The starting design was a 75-residue minibinder that laid the face of its β-strands against the target, DNA polymerase III subunit chi from an unclassified Oleiphilus. Nothing was measured: all structures and effects on binding were computed by a model.

Target sequence: MPRIDLYLLNEANFSEQIAFCCRLTEKALQQHSRIHIQTVDAIQNEALNSALWTFKLESFIPHSLGQNESESKTAPVIIDDKPLKSSLQKDDSLLILLRKQLPERLEDFSRLCLIIPNIEIEIQDARTLYKQLKSLGHEVHIHDLRKA

Starting sequence: MKKVKRKTLALTLEELEKYLKELFKKYKKYKIEIYEFPNKSKKSKALYGLEIIVYKEDEIIIIDIKVFKNEEDRQ

On the binder's first strand, Arg6, Thr8 and Ala10 met target Leu29, Ser59 and Glu58, respectively. Tyr35, on the second, lay against target Trp53, Phe60, Pro62, His63 and Ala75. Binder Phe37 and Pro38 also touched that tryptophan, and binder Lys43 reached target Thr54. Glu51 on the third strand and Asp64 on the fourth both rested on target Pro62, while binder Lys66 hydrogen-bonded to the target backbone at Trp53, Lys56, Leu57 and Ser59. Each design was made by editing the binder in the running best, initially this one.

Glu51 to Met was predicted to improve binding, and this design became the running best. Methionine kept the contact with target Pro62 and added target Pro76, suggesting that a flexible nonpolar chain suited the proline rings better than a carboxylate. Elsewhere, binder Glu33 gained hydrogen bonds to the side chain and backbone of target Thr74.

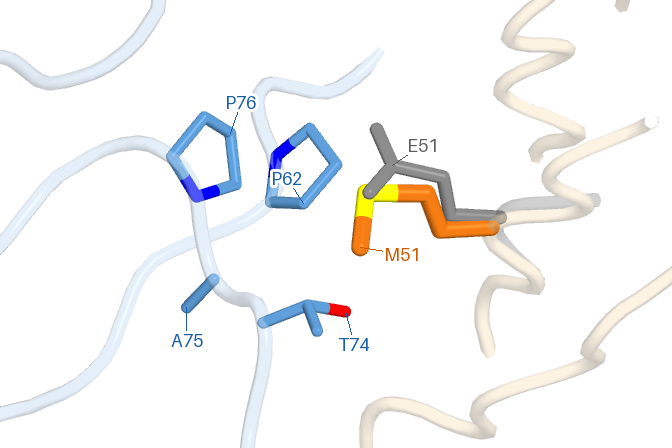
Glu51 to Met, with the old side chain in gray, the new one in orange, and target Pro62, Thr74, Ala75 and Pro76 in blue. In every panel, a dashed line is a polar contact in that particular model; the text follows the consensus of the predictions, so the two can differ.

With Arg74 to Tyr, computed binding went down. This loop arginine had lain against target Glu58, whereas tyrosine only grazed target Leu57, and binder Lys43 lost target Thr54. Removing a positive charge beside a glutamate may have been the cost.

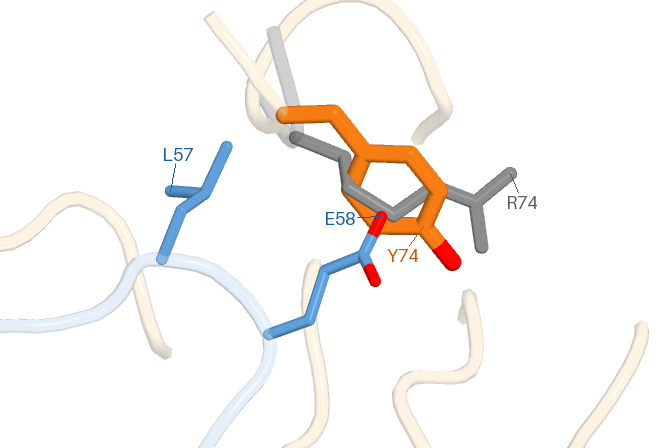
Arg74 to Tyr beside target Leu57 and Glu58.

Glu33 to Arg, on the second strand, gave a far poorer predicted binder. The model could not place it reliably, so its contacts were unknown. A longer, positive side chain presumably could not reproduce the glutamate's hydrogen bonds to target Thr74.

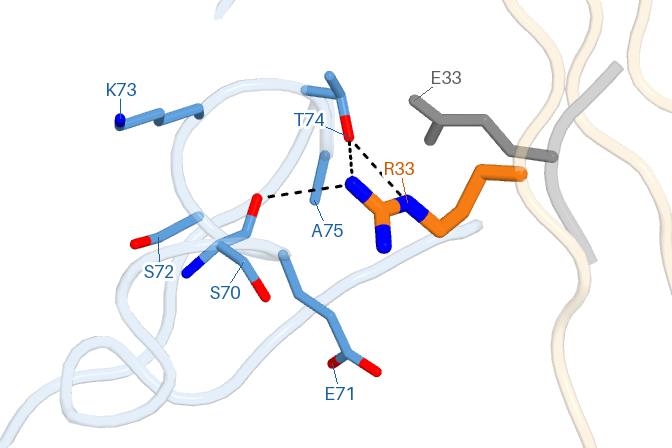
Glu33 to Arg with the target stretch from Ser70 to Ala75.

Ala10 to Val and Leu50 to Ala were together predicted to weaken binding. Valine still touched target Glu58, and binder position 50, on the third strand, remained at the fringe of target Phe60. Binder Met51 lost its contact with target Pro76, but the decline could not be assigned to either edit alone.

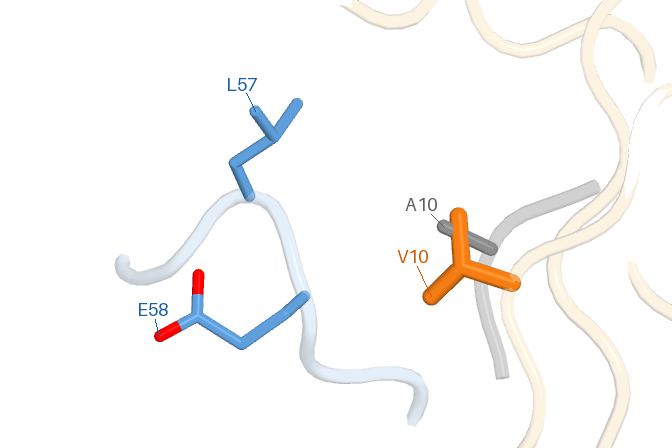
Ala10 to Val near target Leu57 and Glu58.

Glu33 to Phe made the design less likely to bind, by the model. The ring lay against target Thr74 without the glutamate's hydrogen bonds, and nonpolar contact apparently did not make up for them.

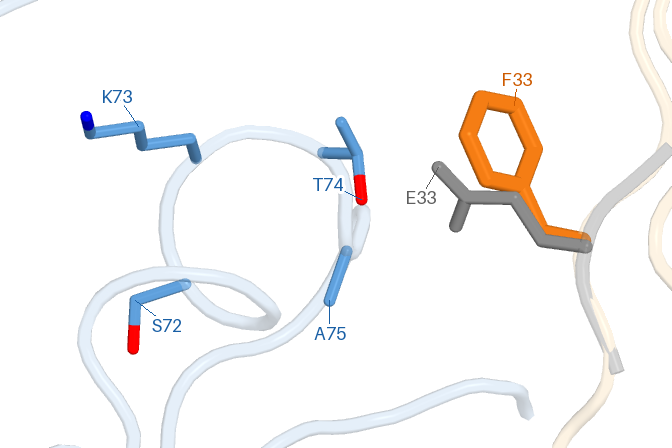
Glu33 to Phe with target Ser72, Lys73, Thr74 and Ala75.

Gly49 to Arg, on the third strand, was predicted to impair binding severely. Glycine had made only marginal contact with target Trp53 and Phe60, and the arginine design had no dependable placement. There may have been too little room for a long side chain beside these rings.

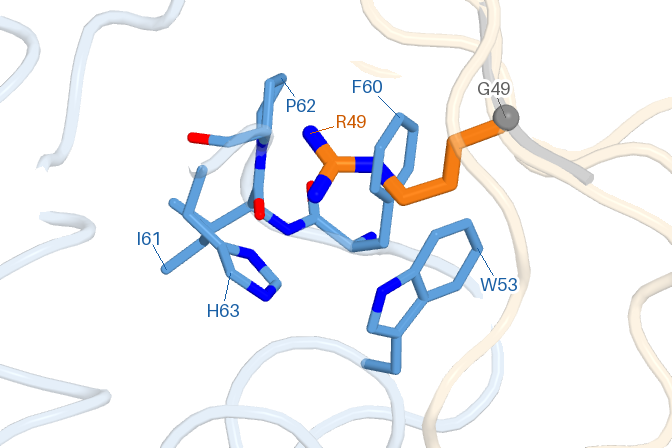
Gly49 to Arg, laid onto the earlier design's pose, with target Trp53, Phe60, Pro62 and His63.

Computed binding fell sharply with Gly49 to Val. The arrangement of the complex was again uncertain. Since valine is small and nonpolar, crowding seemed a likelier explanation than charge alone.

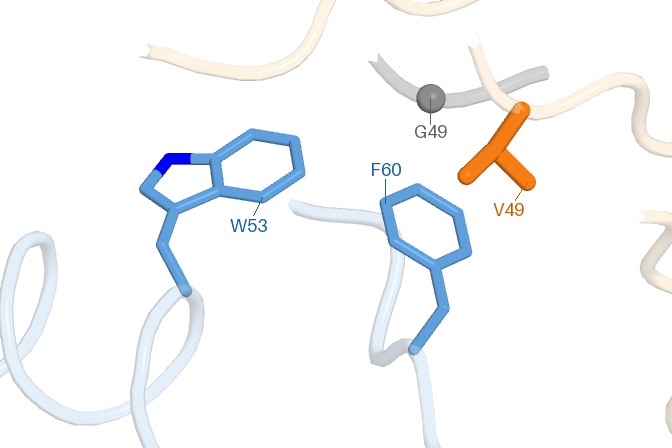
Gly49 to Val beside target Trp53 and Phe60.

Gly49 to Asp left the design much less likely to bind, by the model, which found no convincing way to seat it. Aspartate would have added both bulk and a carboxylate next to the target's aromatic rings.

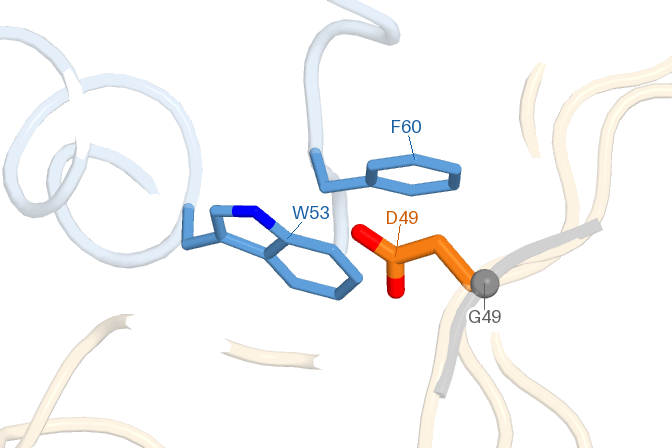
Gly49 to Asp, laid onto the earlier design's pose, with target Trp53 and Phe60.

Met51 to Val was predicted to weaken binding greatly. Valine touched target Phe60 and Pro62 but, like the original glutamate, missed target Pro76. The position therefore seemed to need reach as well as nonpolar character.

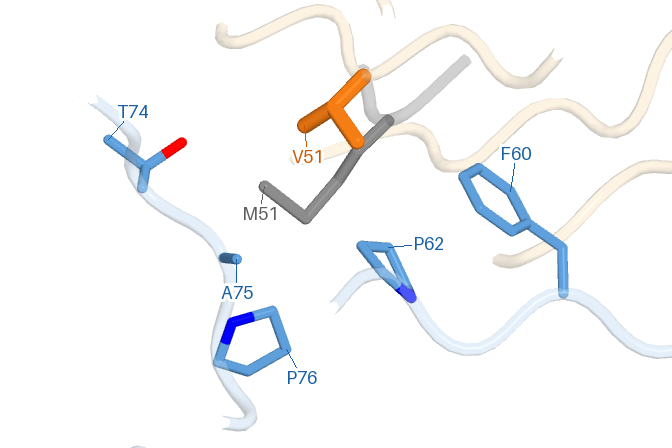
Met51 to Val among target Phe60, Pro62, Thr74 and Pro76.

Glu33 to Gln produced a poorer predicted binder. Although similar in size, glutamine only brushed target Thr74 and lost the hydrogen bonds, and a new contact between binder Tyr35 and target Glu71 did not compensate. With the arginine and phenylalanine designs, this suggested that the carboxylate mattered in this pose.

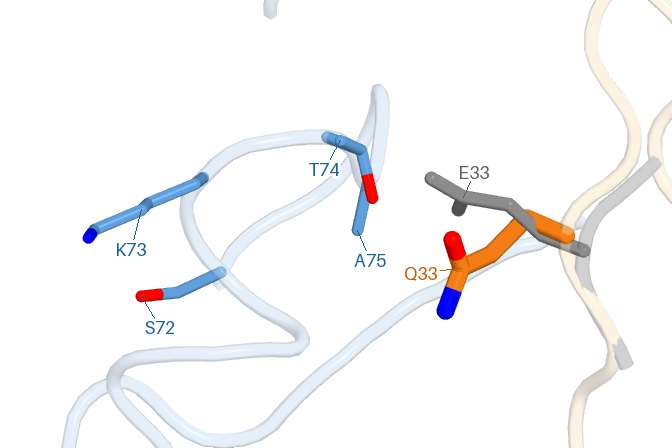
Glu33 to Gln with target Ser72, Lys73, Thr74 and Ala75.

Lys66 to Arg, on the fourth strand, sent computed binding steeply down. Lysine had hydrogen-bonded to the backbone of target Trp53, Lys56, Leu57 and Ser59, while the arginine design could not be positioned with any certainty. Because the charge was unchanged, the backbone carbonyls probably suited a compact ammonium group better than a broad, flat guanidinium.

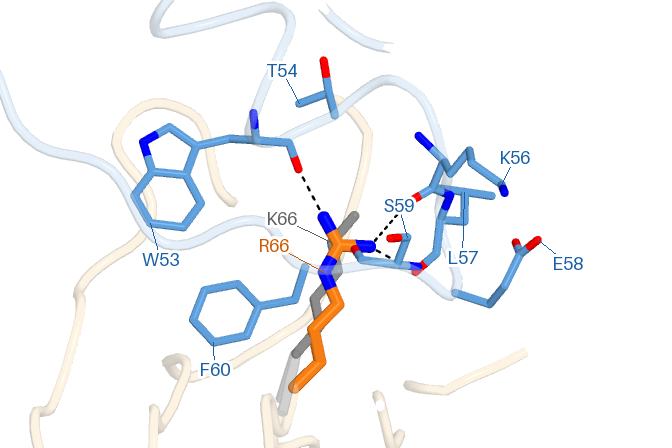
Lys66 to Arg with target Trp53, Lys56, Leu57, Ser59 and Phe60.

The design combining Lys31 to Asp with Gly49 to Leu was a much poorer predicted binder. It yielded no trustworthy pose. Binder Lys31, in a loop, had only skimmed target Ser72 and Thr74. The earlier Gly49 designs made leucine the likelier cause, although neither edit was tested alone.

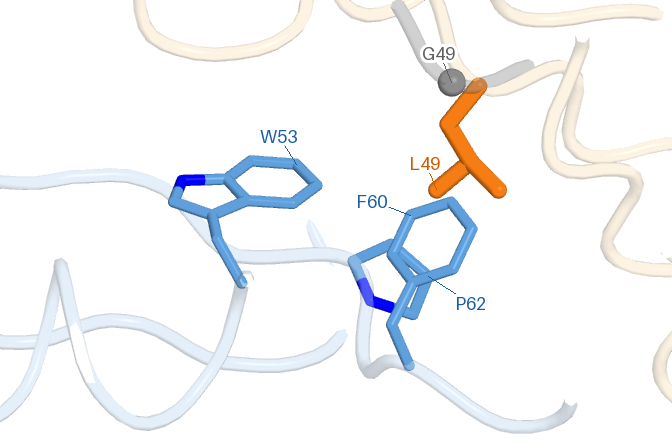
Gly49 to Leu near target Trp53, Phe60 and Pro62.

Asp64 to Asn was predicted to strengthen binding and joined Met51 in the running best. Asparagine kept target Pro62 and added target Phe60, perhaps because a neutral amide was easier to bury against these nonpolar residues. The binder also shifted: its Arg6 hydrogen-bonded to the backbone of target Leu29, its Thr8 reached target Phe60, and its Tyr35 met target Thr74. Binder Glu33 lost its contacts with that threonine, so they were apparently dispensable in the new pose.

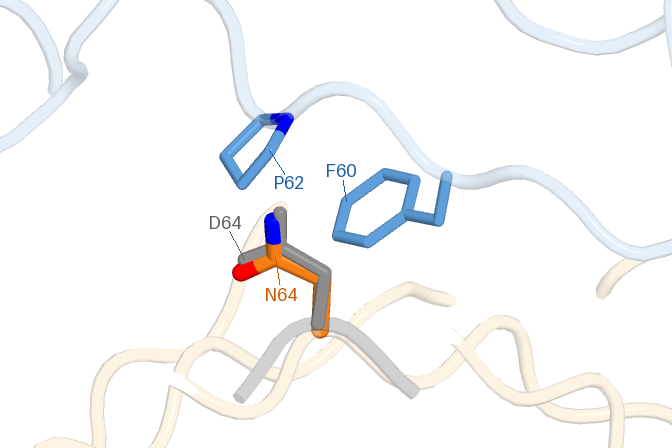
Asp64 to Asn beside target Phe60 and Pro62.

When Arg6 to Asp was paired with Thr8 to Ser, computed binding went up, and both edits were carried forward. Binder Asp6 gave up target Leu29 and had no lasting partner, while binder Ser8 stayed against target Ser59 and hydrogen-bonded to the backbone of target Phe60. In the binder's loops, Pro38 gained target Glu71, Lys40 formed a salt bridge with target Glu69, and Arg74 lost target Leu57. The smaller serine may have placed its hydroxyl more favorably, but the two edits were not separated.

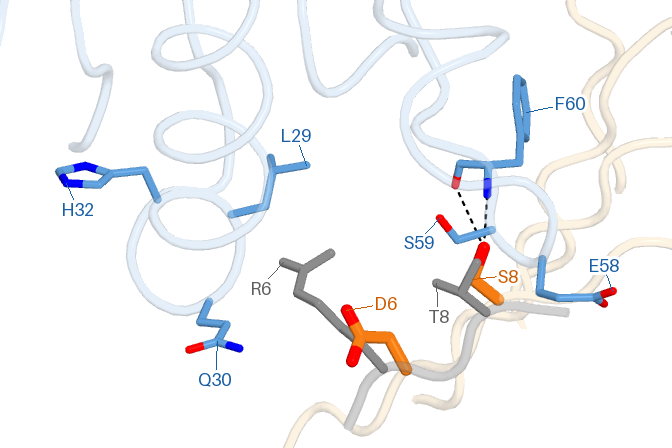
Thr8 to Ser and Arg6 to Asp with target Leu29, Glu58, Ser59 and Phe60.

Asn64 to Ile was predicted to impair binding markedly. Isoleucine still touched target Phe60 and Pro62, so its own contacts did not explain the drop. Binder Ser8 exchanged its hydrogen bond to the target Phe60 backbone for one to target Ser59, and binder Phe37 and Pro38 lost target Glu71. The branched side chain may have disturbed the surrounding fit.

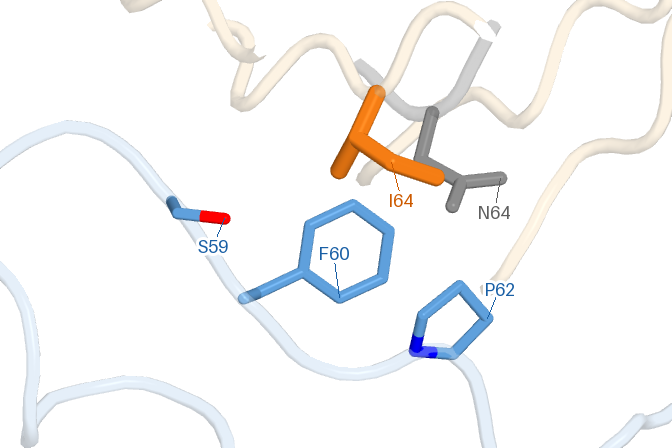
Asn64 to Ile with target Ser59, Phe60 and Pro62.

With Asn39 to Leu, in a loop, the design was far less likely to bind, by the model. Both side chains lay on target Trp53, but the neighboring contacts changed. Binder Lys40 moved its salt bridge from target Glu69 to Glu71 and gained a backbone hydrogen bond to target Asn49, while binder Pro38 and Ser44 lost target Glu71 and Trp53, respectively. Asparagine may have supported a loop shape that leucine could not.

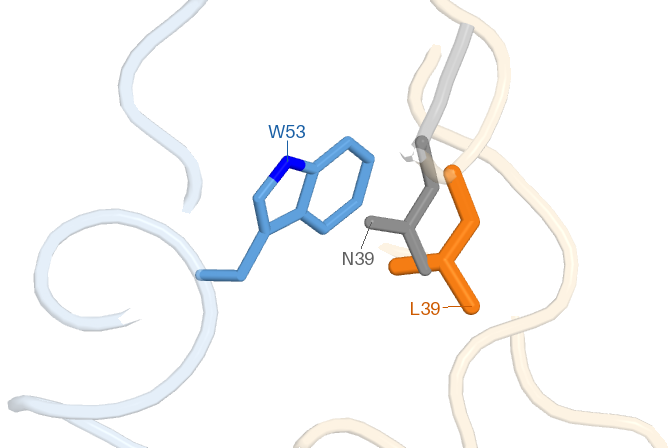
Asn39 to Leu beside target Trp53.

Lys42 to Leu, in the same loop, lowered computed binding substantially. Lysine had lain just within reach of target Glu46, and leucine made no consistent contact. The pose shifted, restoring a hydrogen bond from binder Glu33 to target Thr74 and moving binder Tyr35 from that threonine to target Trp53 and Phe60. Binder Ser8 lost its hydrogen bond to that phenylalanine, and binder Phe37 its contact with it. Lost charge attraction was one possible cause, though so faint a contact hardly explained the size of the effect.

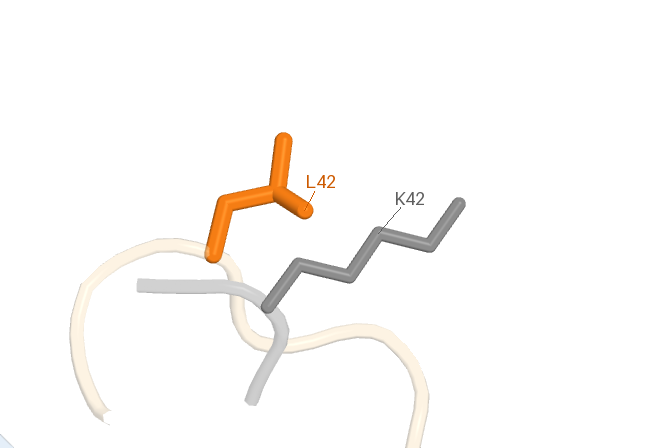
Lys42 to Leu, with the old binder laid onto the new pose and no target residue close enough to be drawn.

The best design overall carried Glu51 to Met, Asp64 to Asn, Arg6 to Asp and Thr8 to Ser. It was a far better predicted binder than the starting design, and its interface was modelled with confidence.

Final sequence: MKKVKDKSLALTLEELEKYLKELFKKYKKYKIEIYEFPNKSKKSKALYGLMIIVYKEDEIIIINIKVFKNEEDRQ

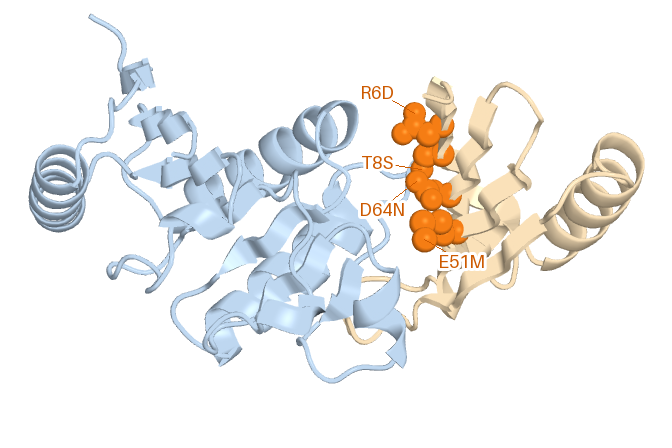
The whole final complex, with the target in pale blue, the binder in pale orange and the side chains that differ from the start as orange spheres.

Overall, the predictions favored a binder that covered target Trp53, Phe60, Pro62 and Pro76 while hydrogen-bonding to the exposed backbone nearby. On the binder's strands, this meant lysine at position 66 for the backbone carbonyls, a long nonpolar chain at 51 spanning the prolines, a neutral amide at 64 and glycine at 49. Serine at 8, favored in combination with aspartate at 6, supplied another backbone hydrogen bond. Binder Tyr35 and Phe37 provided aromatic contact and Lys40 a salt bridge to target Glu69, although none of these was varied. The binder loop that lay over target Ser50 and Trp53 fared best with its own Asn39 and Lys42 retained. The predictions disfavored every side chain tried at binder position 49, arginine at 66, β-branched residues at 51 or 64, leucine at 39 or 42, tyrosine at 74 and, at least in the earlier pose, replacement of Glu33.